The target is a nuclear transport factor 2 family protein from Actinomycetota.

Target sequence: MQLTDGDRIRGLLGTYCRLIDAGDFAGVGALMADAVLRAEDGTPLATGAAEVERLYAGLVRLHEDGTPGTQHVVANTAFAEPAADGSVVATSAYLVFQAVAAVPLQPIVTGTYVDTFAPDHGGIGWHFAERRFGVGRSGVLDHHLTIEL

Starting minibinder: VTREEAEALGRALNPKVVGKSPEEIQAYLRQVLADGKREHRDGIASDDDLELTKLGIKYLALFFQ

Predicted structure:
């Protein structure tokens, strides 16, 4: 079986979900090592592996099992036509569910990713170049944040 | 307190956490919350002002989920 470029890019989206839900913030940083993460208005939030790791570790609470107790789901991914430099923009919806000892399974966040992917040098792979977060809806975040509100 | 007001506060907090260590991020946000709670306790800030502060911190977290 031959993977398409779309299959490979969707693989990166899935890898993000698995790493963040495992509480592997260093892994998220490595995945985003060549990327800038931006707020919806374009403000840079983190650039490169170390800043990405620090951002997530600063705000996302790890529970007793070493994870956030979350499941991220990325869906409805739409690809734009490749740009002249070979980069591809993918727009996705995302949902985050959480279940922890104090709280049964519930949705806590919805939003969008506008992701730019660049082709790897000398290969068929891809890497994140940018992720722009779109804010959707929030539920109870009291068990997800490192600070208590 | 409107959603738009809370989102605006969350966006205003974004530059304060860029490039910071996890401990610096947490200390800053705890200070923001502690100041809001103190002002509310002292009668300076309304219930809505404190709720806005809490929602602003919540919306900051939404920008990178």
């Amino acid at each position: 079986m031959q993977l398409t470029d779309g299959d490979r890019i969707r693989g990166l989206l899935g890898t993000y979900c698995r790493l963040i839900d495992a509480g592997d913030f260093a892994g998220v940083g490595a995945l985003m090592a060549d990327a800038v993460l931006r707020a919806e208005d374009g403000t840079p939030l983190a650039t490169g592996a170390a800043e990405v790791e620090r951002l997530y570790a600063g705000l996302v609470r790890l529970h007793e099992d070493g994870t956030p107790g979350t499941q991220h789901v990325v869906a409805n991914t739409a690809f734009a036509e490749p740009a002249a430099d070979g980069s591809v923009v993918a727009t996705s919806a995302y949902l985050v569910f959480q279940a922890v000892a104090a709280v049964p399974l519930q949705p806590i966040v919805t939003g969008t990713y506008v992701d730019t992917f660049a082709p790897d040098h000398g290969g068929i792979g891809w890497h994140f170049a940018e992720r722009r977060f779109g804010v959707g809806r929030s539920g109870v975040l009291d068990h997800h944040l490192t600070i208590e509100l | 307190v409107t959603r738009e007001e809370a989102e605006a506060l969350g966006r205003a907090l974004n530059p304060k956490v860029v490039g910071k260590s996890p401990e610096e991020i947490q200390a800053y946000l705890r200070q923001v919350l502690a100041d809001g709670k103190r002002e509310h306790r002292d009668g300076i800030a309304s219930d809505d002002d404190l709720e806005l502060t809490k929602l602003g911190i919540k919306y900051l977290a939404l920008f990178f989920q």

All structures and effects on binding here are computed estimates, with no experimental test behind them.

Against the starting design, our first baseline, F63L is predicted to leave binding about the same. In the binder's third helix, F63 rests against target V135, while leucine leans on target L45 instead. One hydrophobic contact seems to substitute for another, and the baseline keeps F63.

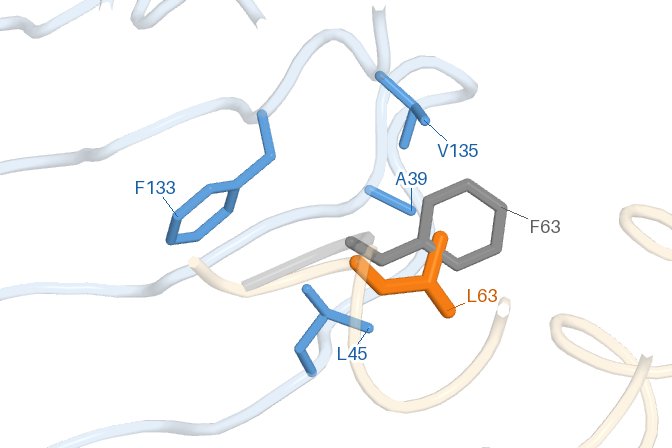
F63L beside target A39, L45, F133 and V135, with the old side chain in gray, the new one in orange and target residues in blue. Here and below, any dashes link polar atoms that lie close in one sampled model; some don't hold up in repeat predictions, and the text doesn't count them.

Here is the call for R11I, V17R and L33M together: predicted binding is sharply up. In the first helix, R11 lies against target D41, whereas I11 meets target A39 and T43, whose methyl groups suit a nonpolar neighbor. Binder V17 only grazes target L55, and R17 finds no lasting partner. In the second helix, M33 keeps leucine's contact with target L149. No single mutation can claim the gain, and all three enter the baseline.

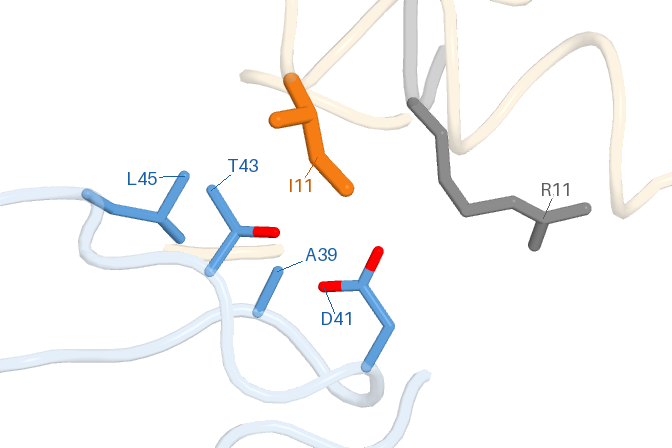
R11I with target A39, D41, T43 and L45.

R30Y may make the binder far less potent than the baseline. In the second helix, R30 lies along target I147 and hydrogen-bonds to the backbone of target T146. Tyrosine keeps the packing but loses the bond, and the binder shifts on the target. The bond plausibly helps hold it in place, and R30 stays.

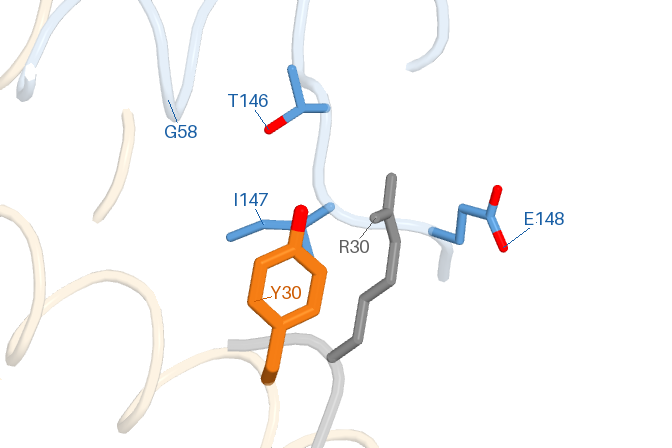
R30Y with target G58, T146, I147 and E148.

Here's what L29Y, R30Y and F64W are predicted to do: lower affinity greatly. In the baseline, L29 and R30 both touch target I147, while F64, in the binder's tail, nestles among target L37, L45, L55, Y56 and L59. The variant cannot be placed reliably, so its contacts are unknown. Larger rings may crowd the interface, though R30Y is already costly alone. None is kept.

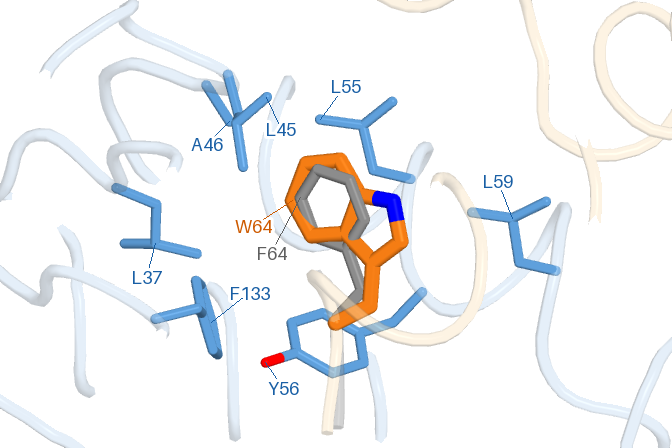
F64W among target L37, L45, L55, Y56, L59 and F133.

After P22E, R30K and A61L, modeled binding deteriorates sharply. At the start of the second helix, P22 touches target R54 and A57, but glutamate retains only R54. Binder K30 still meets target I147 but, despite keeping the positive charge, loses the bond to target T146. In the third helix, L61 touches target L59 and L145 just as alanine does. The missing bond is again a suspect, although the effects cannot be separated, and the baseline stands.

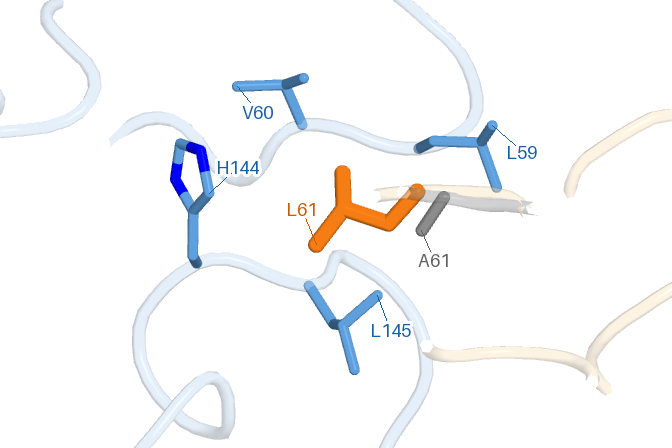
A61L with target L59, V60, H144 and L145.

Against the baseline, K16R, Q26S and F63M are predicted to yield a much poorer binder. Position 16, in the first helix, trades packing against target L45 for a salt bridge with target E51. In the second helix, the shorter S26 still bonds to the backbone of target G58 but loses glutamine's contacts with target A57, T146 and I147. Binder M63 keeps target A39 while giving up L45 and V135. Lost packing may outweigh the new salt bridge, and the variant is dropped.

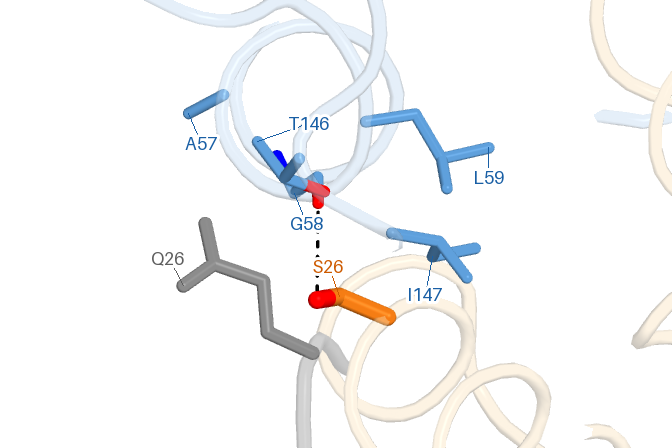
Q26S with target A57, G58, L59, T146 and I147.

L29I may render the binder much less potent than the baseline. Leucine sits against target I147, and with isoleucine no dependable binding arrangement emerges. Both are hydrophobic and equal in size, so shape is the likely issue: isoleucine branches closer to the backbone and is less comfortable in a helix. L29 stays.

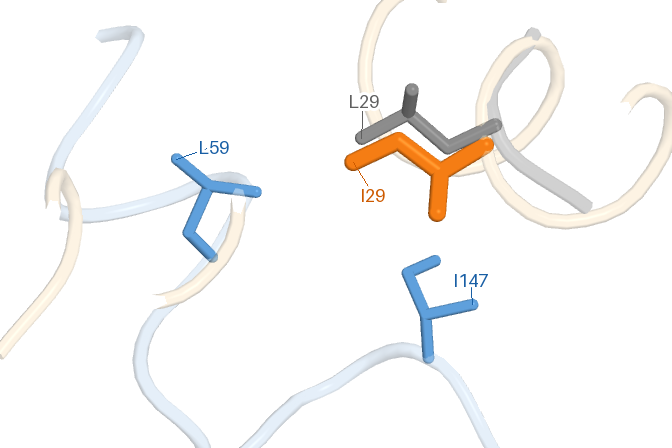
L29I near target L59 and I147, with the variant overlaid on the earlier design's pose.

Here's what K20V does in the model: it lowers affinity steeply. K20, in the loop after the first helix, hydrogen-bonds through its backbone to target R54. Valine has no persistent target contact, and binder Q26 also loses its packing against target I147. Since valine has the same backbone groups, it may act by changing the loop's shape. The baseline keeps K20.

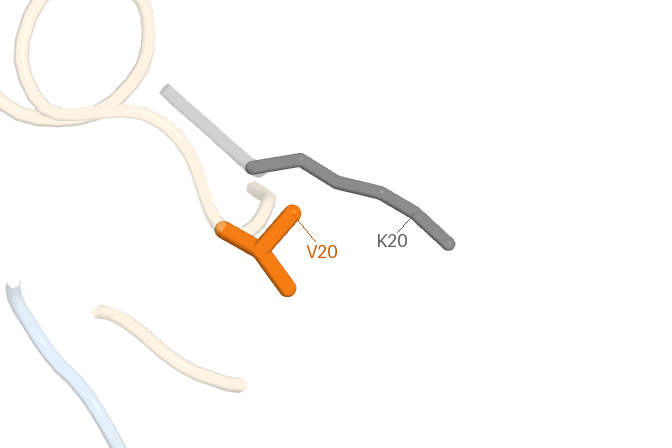
K20V with the old binder overlaid on the new pose and no target residue near enough to draw.

With L60K, predicted binding falls far below the baseline. L60, in the third helix, only brushes target L59, and the variant has no trustworthy placement, so contacts do not explain the loss. Perhaps leucine supports the binder's own fold in a way a charged side chain cannot. L60 is retained.

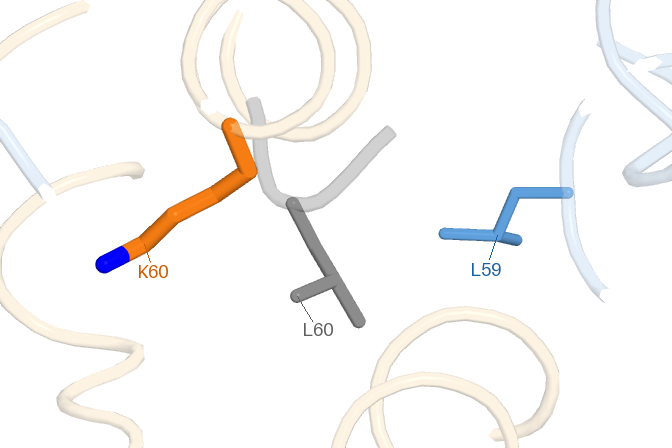
L60K beside target L59.

Here is the call for R17V: predicted binding is up. Restoring the starting valine at the end of the first helix replaces an arginine that has no stable target partner with a residue that just grazes target L55. Next door, binder V18 gains contacts with target E51 and L55, although binder P15 and K16 lose their packing. The benefit may be indirect, arising from how this stretch settles on the target. V17 joins the baseline.

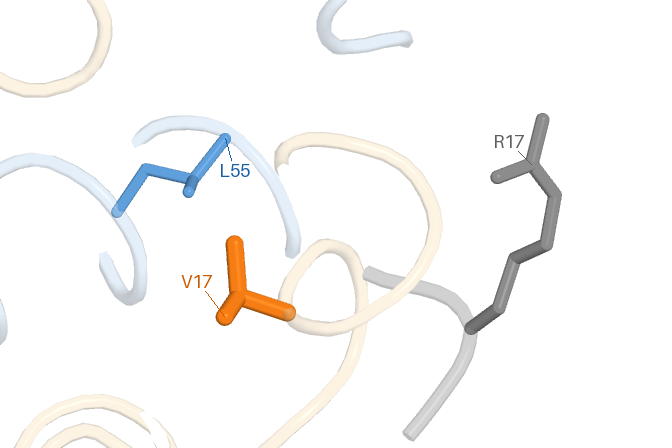
R17V beside target L55, with the old binder overlaid on the new pose.

Relative to this new baseline, L60Q may leave the binder far less potent. Leucine's contact with target L59 is again marginal, and again the variant cannot be positioned with confidence. Glutamine is neutral, so lysine's charge cannot explain both results. A need for a hydrophobic side chain fits better, and L60 stays.

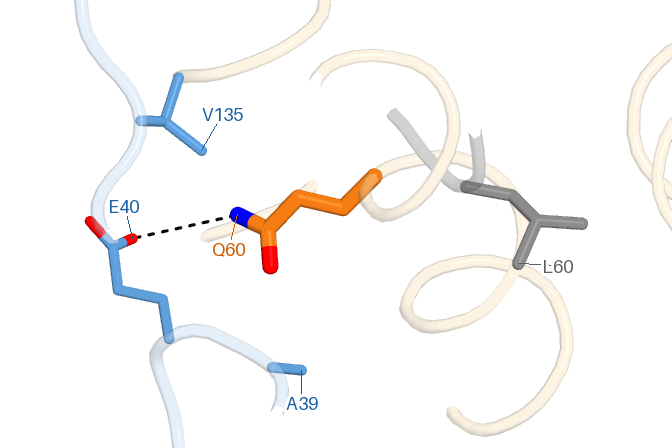
L60Q with target A39, E40 and V135.

Here's what R30I, K54L and F64P are expected to do: lower affinity. Binder I30 keeps target I147 but cannot make arginine's bond to target T146. In the third helix, K54 rests on target L149, which L54 scarcely reaches. Binder P64 still meets target L55, Y56 and L59, but lacks phenylalanine's reach to L37 and L45. Any of these losses could contribute, and the baseline is unchanged.

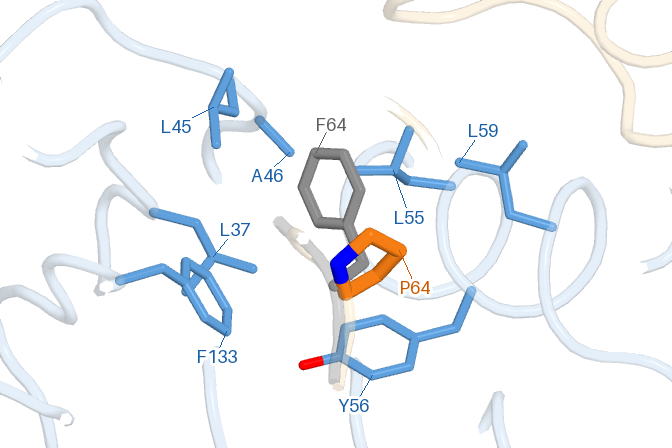
F64P among target L37, L45, L55, Y56, L59 and F133.

After I11R, D42E and K58M, modeled binding remains comparable. Binder R11 keeps isoleucine's contacts with target A39 and T43 and adds a salt bridge to target D41. Neither acid at position 42, in the second helix, engages the target steadily. In the third helix, M58 loses lysine's hydrogen bond to target S138 but still lies against target L141 and L149. These positions may be tolerant, or gains and losses may cancel. The baseline stays as it is.

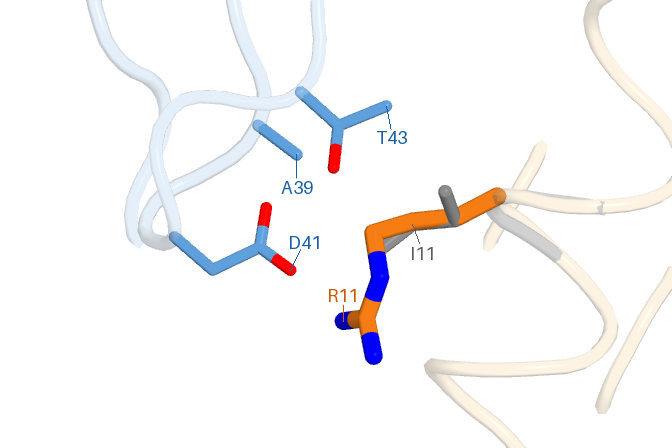
I11R with target A39, D41 and T43.

Against the baseline, Y59I, F63K and Q65E are predicted to make a far poorer binder. In the third helix, I59 loses tyrosine's contact with target V135, and K63 only skims target L45 and V135, where phenylalanine packs. At the binder's tip, E65 preserves glutamine's backbone bonds to target Y16, H72 and Y113 and its contacts with Y94 and H144, adding a side-chain bond to H72. Lost hydrophobic packing looks the likelier cause, though the new charges may also matter. None is carried forward.

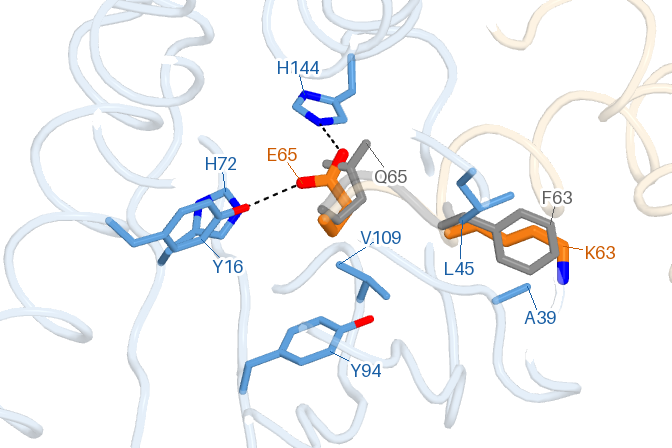
Q65E and F63K with target Y16, A39, L45, H72, Y94, V109 and H144.

The call for Q26S, A61W and Q65L is that predicted binding is far down. Binder S26 hardly reaches target G58, T146 and I147, all of which glutamine contacts. Binder W61 keeps alanine's partners and adds target H144. Binder L65 packs against target V109 and H144 but loses the hydrogen bonds to H72 and H144. Extra nonpolar bulk apparently fails to replace what the glutamines supply, and the baseline holds.

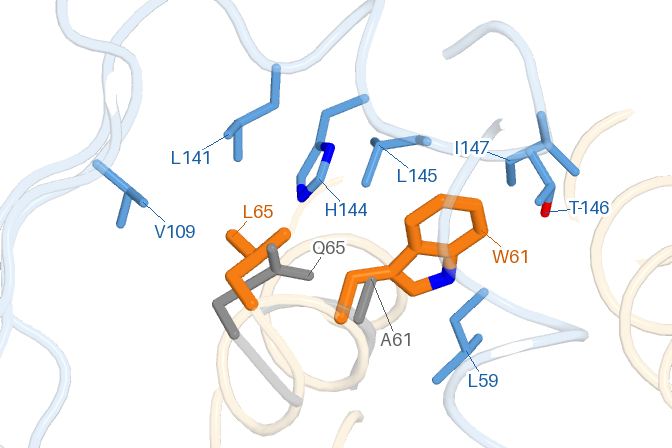
Q65L and A61W with target L59, V109, L141, H144 and L145.

N14I, Y59L and Q65L may render the binder much less potent than the baseline. In the first helix, I14 touches target T43 and L45 but lacks asparagine's bond to the L45 backbone. Leucine at binder position 59 loses target V135. Binder L65 packs against target Y94, V109 and H144, yet of the earlier hydrogen bonds only the one to target Y113 survives. Trading polar contacts for greasy ones may be part of the cost, and the variant is set aside.

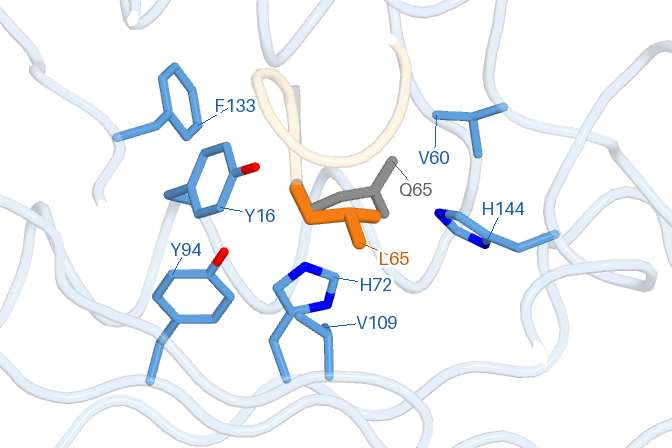
Q65L with target Y16, H72, Y94, V109 and H144.

The best design overall carries R11I and L33M and is predicted to bind far better than the start: VTREEAEALGIALNPKVVGKSPEEIQAYLRQVMADGKREHRDGIASDDDLELTKLGIKYLALFFQ

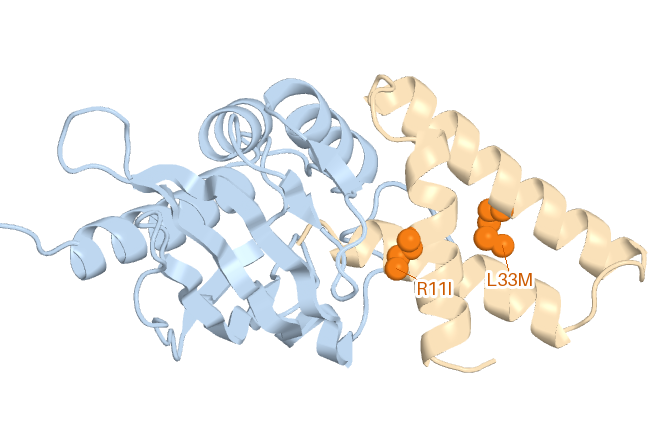
The final complex, with the target in pale blue, the binder in pale orange and the R11I and L33M side chains as orange spheres.

The predictions favor a binder that covers this target's hydrophobic surfaces with well-fitted side chains. Binder F64 reaches into the cluster around target L37, L55 and Y56, while binder Y59, L62 and F63 surround target V135, with leucine tolerated at 63 in the starting design. Binder L29 meets target I147, and M33 meets target L149. I11 and M33 are favored as a pair, though neither is tested alone and arginine at 11 fares comparably in one combination.

They also favor polar side chains that can reach hydrogen-bonding partners. The clearest case is binder R30, which bonds to the target's backbone. Binder N14 and Q26 do likewise, and Q65 bonds to target tyrosines and histidines, but the evidence for these comes only from combined mutations.

Finally, the predictions favor keeping binder V17, K20 and L60, even though their side chains contribute little direct contact. The changes to avoid are arginine at 17, valine at 20, isoleucine at 29, a polar residue at 60, and replacements at 30 that give up the bond to target T146.